# Designing a nanobody against human neudesin

A tyrosine in a loop of human neudesin sits at the heart of this binding site, with a proline beside it and hydrophobic helix residues nearby. The candidates below are variants of a nanobody directed at that surface. Every structure and binding outcome here is a computational prediction, and none comes from an experiment.

Neudesin target: GQTPRPAERGPPVRLFTEEELARYGGEEEDQPIYLAVKGVVFDVTSGKEFYGRGAPYNALTGKDSTRGVAKMSLDPADLTHDTTGLTAKELEALDEVFTKVYKAKYPIVGYTARRILNEDGSPNLDFKPEDQPHFDIKDEF

Starting nanobody: QLQLVESGGGLVQAGGSMRLSCAASRNVIYPYMGWHRQAPGKQRELVAKIMNGEISYADSVKGRFTISRDNTKNTVYLQMNSLKVEDTAVYYCAALPLFYPEYYWGQGTQVTVSS

In silico complex, binder last:
């Protein structure tokens, strides 16, 4: 038996390189399906009817698709982390989808190297994990 | 809320033609727009779809039906030629908006093909 404690640690932080993330693009039926938005890696396996092999959103998987979300686009040229030249309206759209769809529906499994590391490979001291209280499973008795 | 409004159904003689239309109420990208049908006592089945620019048809309608869309009006069409009595069904429009993972369905429009 045990008593839950209020100051428990959050979920583990897993780093994904671009190469590692690319393994989770829905091509293998026994693999989870991942995608990243704003450098946050989400497990979208529960949404496989939308994200799985041959499904309408599959192009977003296995990569950081931040730009595509901001531009409301599945154009291959927009399926990248690069936010250069995004307008204020596009950045607002990105935040809305990030919050209302990805953070709300899909558990975080890690972060891209670009989000959690500096260019020199040292930890980014300004990095803060995203909060998903509805996915933080704890014993509450 | 996103609504799909179908039109164009009705009664037609076998061998005839009919065009169905379906307009989506939101001006967003739709990676999927398609037509399904349900005949009495049967399961709903795919008729034709456009998914990420790729068109596909059920075998039973290939060569007779043509799906198209007008992105400026968020409207998908089904041109039905050489109609057969077995095409009689309620025809439903379906659409998936980008990033909001939920398929939306129209109310259905009856197509009746008489001999």
């Amino acid at each position: 038996g045990q008593t839950p404690r209020p100051a428990e640690r959050g979920p583990p932080v897993r780093l994904f390189t671009e190469e590692e993330l690319a393994r989770y693009g829905g091509e293998e039926e026994d693999q989870p399906i991942y995608l990243a938005v704003k450098g946050v890696v989400f497990d979208v396996t529960s949404g496989k009817e939308f994200y799985g092999r041959g499904a309408p959103y599959n192009a977003l998987t296995g990569k950081d698709s931040t730009r595509g979300v901001a531009k409301m686009s599945l154009d291959p040229a927009d399926l990248t982390h690069d936010t250069t030249g995004l307008t204020a309206k596009e950045l607002e759209a990105l935040d809305e989808v990030f919050t209302k769809v990805y953070k709300a529906k899909y558990p975080i499994v890690g972060y891209t190297a670009r989000r959690i590391l500096n260019e020199d490979g040292s930890p980014n001291l300004d990095f803060k994990p995203e909060d998903q209280p509805h996915f933080d499973i704890k014993d509450e008795f | 809320q996103l609504q799909l409004v179908e039109s164009g159904g009705g009664l037609v003689q076998a061998g005839g033609s009919m065009r169905l239309s379906c307009a989506a109420s939101r001006n967003v990208i739709y990676p999927y727009m398609g037509w399904h049908r349900q005949a009495p006592g049967k399961q709903r089945e795919l008729v034709a779809k456009i998914m990420n620019g790729e068109i596909s048809y059920a075998d039973s309608v290939k060569g007779r039906f043509t799906i198209s869309r007008d992105n400026t009006k968020n409207t998908v069409y089904l041109q039905m030629n050489s109609l057969k009595v077995e095409d009689t069904a309620v025809y439903y429009c379906a659409a998936l908006p980008l990033f909001y993972p939920e398929y939306y369905w129209g109310q259905g429009t009856q197509v009746t093909v008489s001999s």

Numbering is sequential along each chain, with no antibody scheme. In the starting model, the backbone of binder CDR3 residues Pro97, Phe99 and Tyr100 hydrogen-bonds to target Tyr57, while binder Met51 and Asn52 in CDR2 meet target Pro56. Each candidate is built on and compared with the parent, the best design so far. All substitutions are in the binder.

1. Q: What do Met51Asp, Leu96Val and Tyr103Trp do together? A: The combination is predicted to be strongly deleterious. In the parent, binder Met51 rests on target Pro56, while binder Leu96 and Tyr103 in CDR3 share target Phe50. The candidate cannot be placed reliably, so its contacts cannot tell us which substitution is responsible.

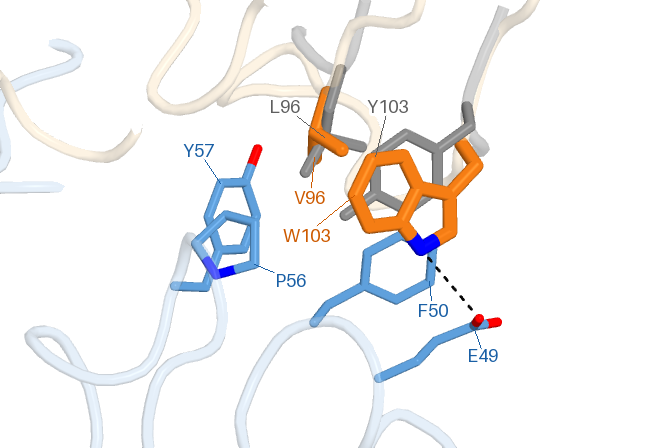
Leu96Val and Tyr103Trp, with old side chains in gray, new ones in orange, and target Glu49, Phe50, Pro56 and Tyr57 in blue. Each close-up shows one of several predicted models, with close polar atoms joined by dashes; only those that persist from model to model count as bonds in the text.

2. Q: How does Leu98Tyr in CDR3 fare? A: This candidate is expected to be a much weaker binder. The leucine lies against target Tyr57, Met72, Ser73 and Leu74. Tyrosine adds a hydrogen bond to the backbone of target Gly68, but binder Phe99 loses its bond to target Tyr57 and its packing against Leu60 and Gly68. The larger ring probably displaces its neighbour.

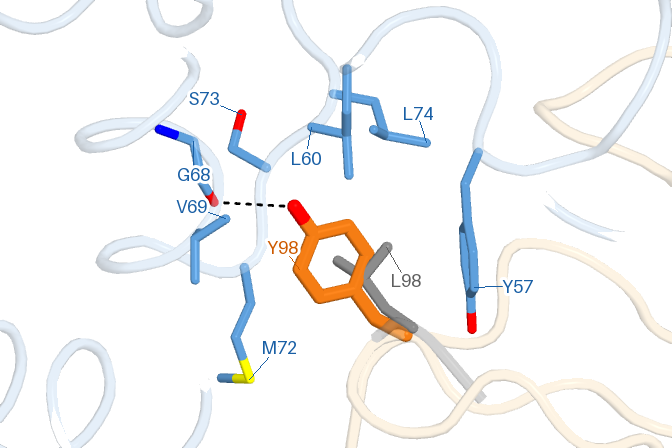
Leu98Tyr among target Tyr57, Gly68, Val69, Met72 and Leu74.

3. Q: What about Met51Gln in CDR2? A: It is predicted to be beneficial, and this candidate becomes the parent. Glutamine keeps the methionine's contact with target Pro56 and adds a hydrogen bond to the backbone of target Gly54. A side chain of similar reach with an amide tip seems well suited to this loop's available backbone.

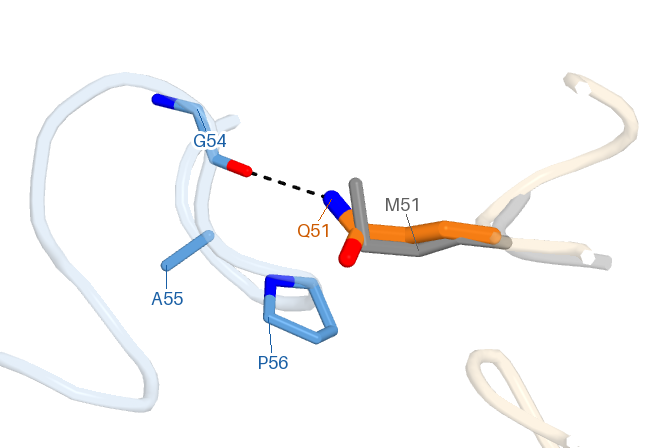
Met51Gln beside target Gly54, Ala55 and Pro56.

4. Q: What follows from Gln51Ile, Leu96Ala and Pro97Arg? A: Predicted binding is far weaker, and no dependable pose emerges. Isoleucine cannot supply the side-chain bond to target Gly54, and alanine offers less surface to target Phe50. Either could matter, but this candidate does not separate the three substitutions.

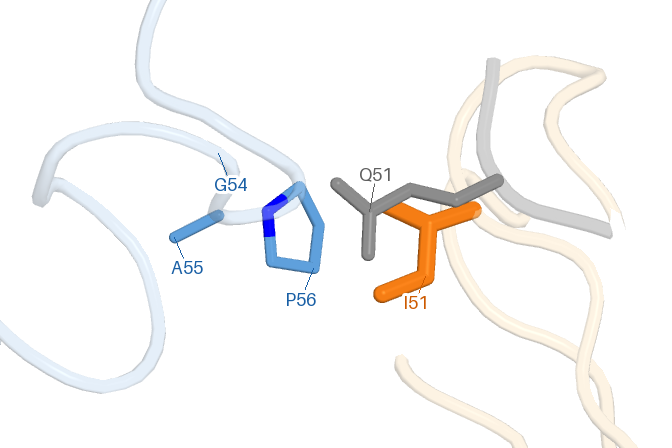
Gln51Ile with target Gly54, Ala55 and Pro56.

5. Q: How do Gln51His, Leu98His and Tyr100Val compare with the parent? A: Together they are predicted to be highly deleterious. The replaced residues touch separate parts of the target, including Pro56, Met72 and the helical pair Val97 and Val101. The new pose is too uncertain to show where the damage arises.

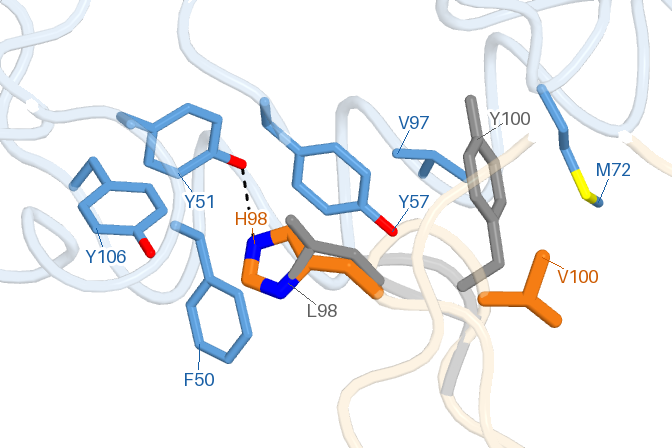
Leu98His and Tyr100Val, with the old binder laid onto the new pose, near target Phe50, Tyr57, Met72 and Val97.

6. Q: What does Tyr103Thr in CDR3 do alone? A: A much weaker binder is expected. The tyrosine leans on target Phe50, which the short threonine hardly reaches. Binder Tyr100 also loses target Val97, although binder Phe99 picks up target Tyr102. Losing the aromatic contact plausibly costs this parent more than the rearrangement returns.

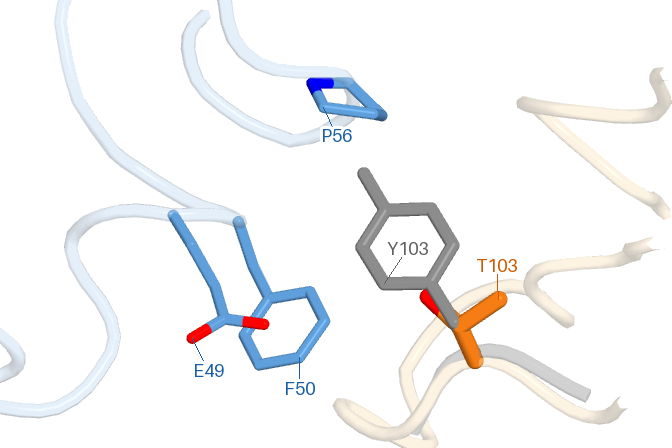
Tyr103Thr near target Glu49, Phe50 and Pro56.

7. Q: And Pro97Arg in CDR3, by itself? A: It is predicted to be slightly beneficial and is carried forward. Either residue bonds to target Tyr57 through its backbone, so the differences lie elsewhere. Binder Ile29 gains target Met72 and binder Tyr103 gains target Glu49, while binder Pro31 and Leu96 leave target Tyr57. Removing proline's rigid ring may let the loop settle differently.

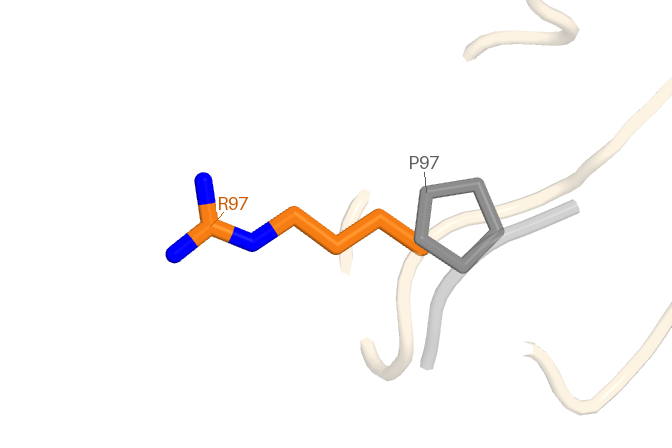
Pro97Arg, with no target residue near enough to be drawn.

8. Q: What happens with Leu98Asn, Phe99Tyr and Tyr100Trp in CDR3? A: The trio is predicted to be strongly deleterious. Asparagine hydrogen-bonds to the target backbone at Met72, the new tyrosine does so at Gly68, Ser73 and Leu74, and tryptophan covers target Val97, Lys100 and Val101. However, binder position 99 loses its backbone bond to target Tyr57. The new bonds may not repay that loss and the cost of burying polar groups, though no single substitution can be blamed.

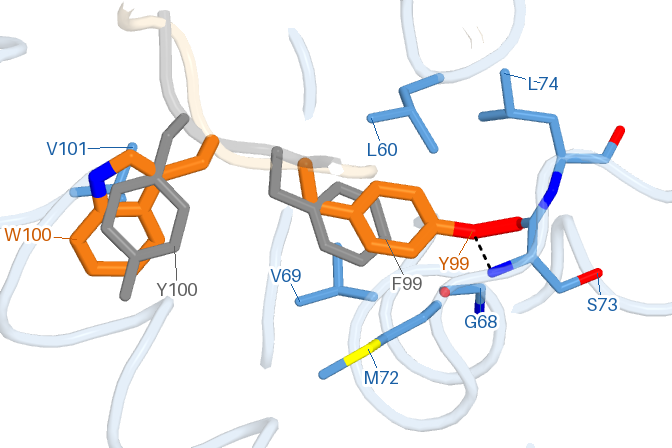
Phe99Tyr and Tyr100Trp among target Leu60, Gly68, Met72, Ser73, Leu74 and Val101.

9. Q: What is the effect of Leu96Ile in CDR3? A: The candidate is expected to be a weaker binder. Isoleucine keeps target Phe50 and trades target Pro56 for Tyr57. Binder Pro31 and Leu98 also gain target Tyr57, but binder Tyr103 comes away from target Glu49 and Phe50. Branching closer to the backbone may fit poorly alongside that bulky binder tyrosine.

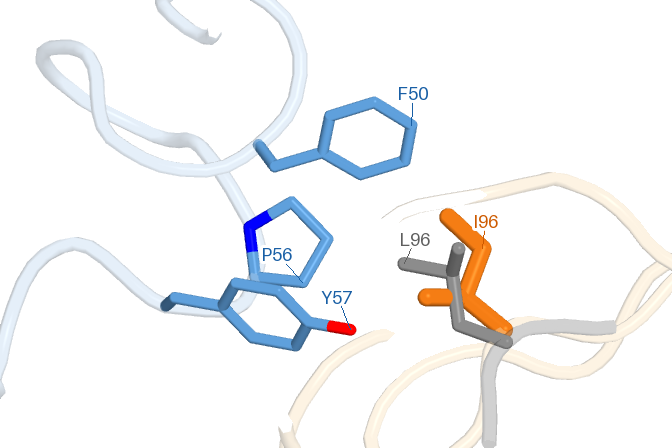
Leu96Ile beside target Phe50, Pro56 and Tyr57.

10. Q: How does Phe99His in CDR3 turn out? A: The substitution is predicted to be deleterious. Histidine occupies the same pocket of target Leu60, Val69, Met72 and Val97, and bonds to the backbone of target Gly68, but the backbone bond to target Tyr57 disappears. Such greasy surroundings probably suit phenylalanine better than a polar ring.

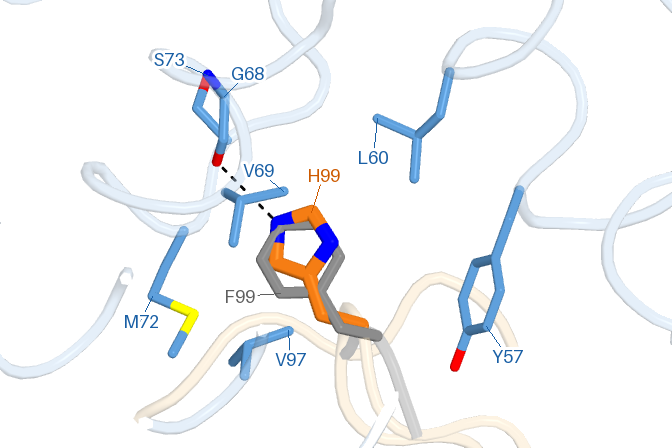
Phe99His among target Tyr57, Leu60, Gly68, Val69, Met72 and Val97.

11. Q: What does Gln51Ile do on its own? A: Predicted binding falls sharply. Isoleucine still touches target Pro56, but the hydrogen bond to target Gly54 is gone, and binder Ile29 slips off target Met72. This suggests that hydrophobic contact alone is a poor replacement for the amide.

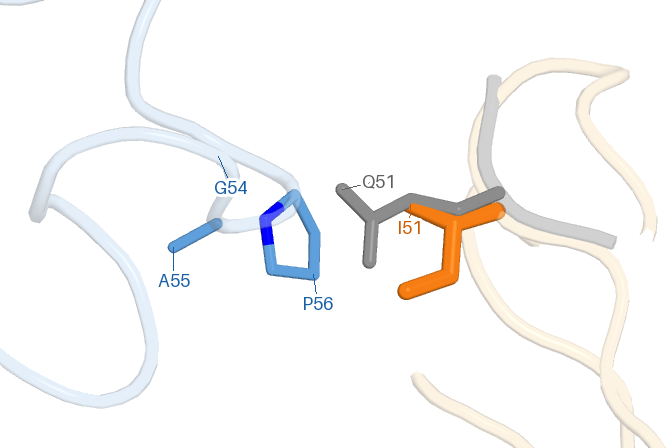
Gln51Ile next to target Gly54, Ala55 and Pro56.

12. Q: What comes of Gln51Trp, Leu98Met and Glu102Val? A: This candidate is expected to be a far weaker binder. Methionine keeps the leucine's contacts with target Met72 and Leu74, and binder position 102 only grazes target Phe50 either way. Tryptophan rests on target Pro56 without bonding to Gly54, and binder Asn52 loses its bond to the target backbone. That makes CDR2 a suspect, although the substitutions are not separated here.

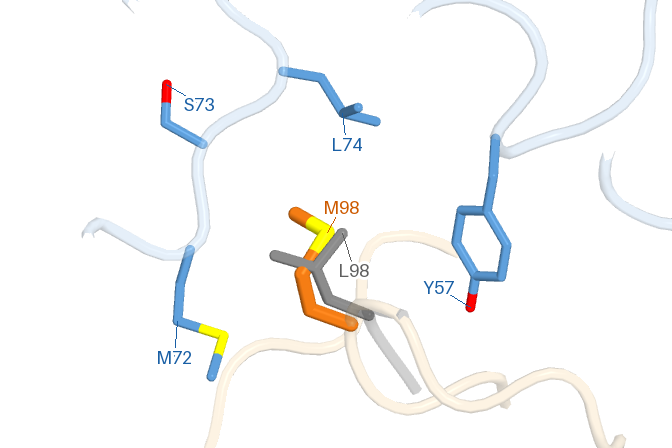
Leu98Met with target Tyr57, Met72, Ser73 and Leu74.

13. Q: Where does Gln51Glu stand? A: It is predicted to be strongly deleterious. Glutamate loses the bond to target Gly54 and scarcely meets target Pro56, whose backbone bond with binder Asn52 also goes. Although shaped like glutamine, charged glutamate cannot donate a hydrogen bond, which is probably what a backbone carbonyl in this loop needs.

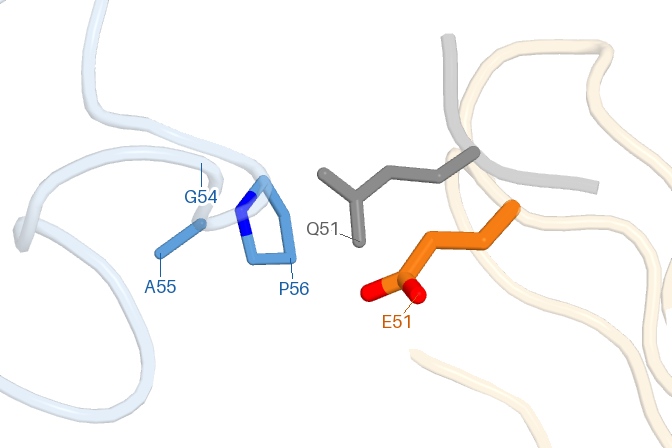
Gln51Glu near target Gly54, Ala55 and Pro56.

14. Q: What about Pro101Tyr in CDR3? A: Much weaker binding is expected. The proline nestles among target Phe50, Val101, Lys105 and Tyr106, whereas the tyrosine candidate has no trustworthy pose. Crowding or an altered loop shape could be responsible, but the contacts cannot settle it.

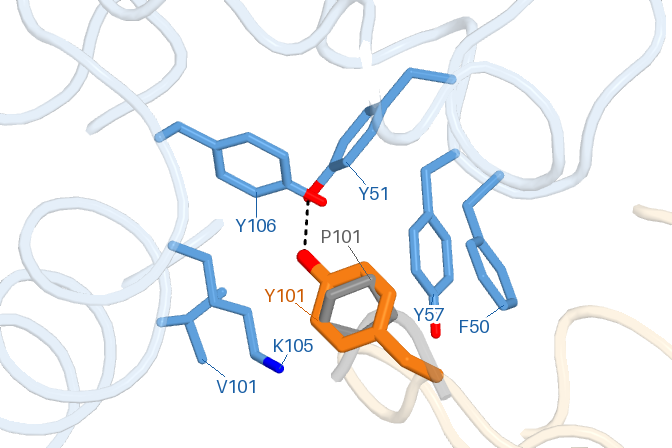
Pro101Tyr among target Phe50, Val101, Lys105 and Tyr106.

15. Q: How do Val28Leu, Leu96Ile and Tyr103Thr behave together? A: The set is predicted to be slightly beneficial and is kept. Binder position 28, in CDR1, has no lasting target contact before or after. Isoleucine again trades target Pro56 for Tyr57 while holding Phe50, and threonine replaces the tyrosine's packing with a hydrogen bond to target Glu49. Binder Pro31 and Leu98 also gain target Tyr57. Leu96Ile and Tyr103Thr are each predicted to be deleterious alone, the latter in an earlier parent, so they may accommodate each other, though binder Leu28 or Arg97 could contribute.

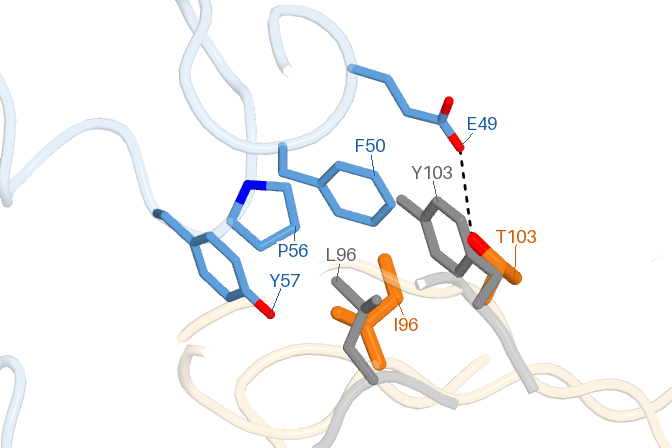
Leu96Ile and Tyr103Thr beside target Glu49, Phe50, Pro56 and Tyr57.

Candidate 15 ranks highest in the series. It carries Val28Leu, Met51Gln, Leu96Ile, Pro97Arg and Tyr103Thr, has a confidently modelled interface, and is expected to be a much stronger binder than the starting nanobody.

Its sequence: QLQLVESGGGLVQAGGSMRLSCAASRNLIYPYMGWHRQAPGKQRELVAKIQNGEISYADSVKGRFTISRDNTKNTVYLQMNSLKVEDTAVYYCAAIRLFYPETYWGQGTQVTVSS

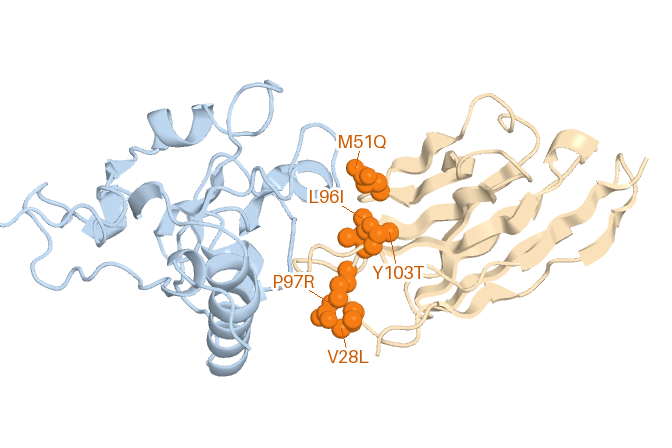
The whole final complex, with neudesin in pale blue, the nanobody in pale orange, and side chains that differ from the start as orange spheres.

The predictions favor a binder whose CDR3 backbone hydrogen-bonds to target Tyr57 from positions 97, 99 and 100, with hydrophobic packing around it. That means binder Leu98 against target Met72 and Leu74, binder Phe99 in the pocket by target Leu60 and Val69, binder Tyr100 over target Val97 and Val101, and a compact binder Pro101 beside target Phe50. In CDR2, they favor neutral amides, Gln51 and Asn52, bonded to the target backbone at Gly54 and Pro56.

Arginine is slightly preferred to proline at binder position 97. Positions 96 and 103 are best judged as a pair, since the favored designs combine leucine with tyrosine or isoleucine with threonine. The predictions argue against glutamate or a hydrophobic side chain at 51, tyrosine at 98 or 101, and a polar ring at 99. They also disfavor candidates that gain new hydrogen bonds while giving up the one between binder position 99 and target Tyr57.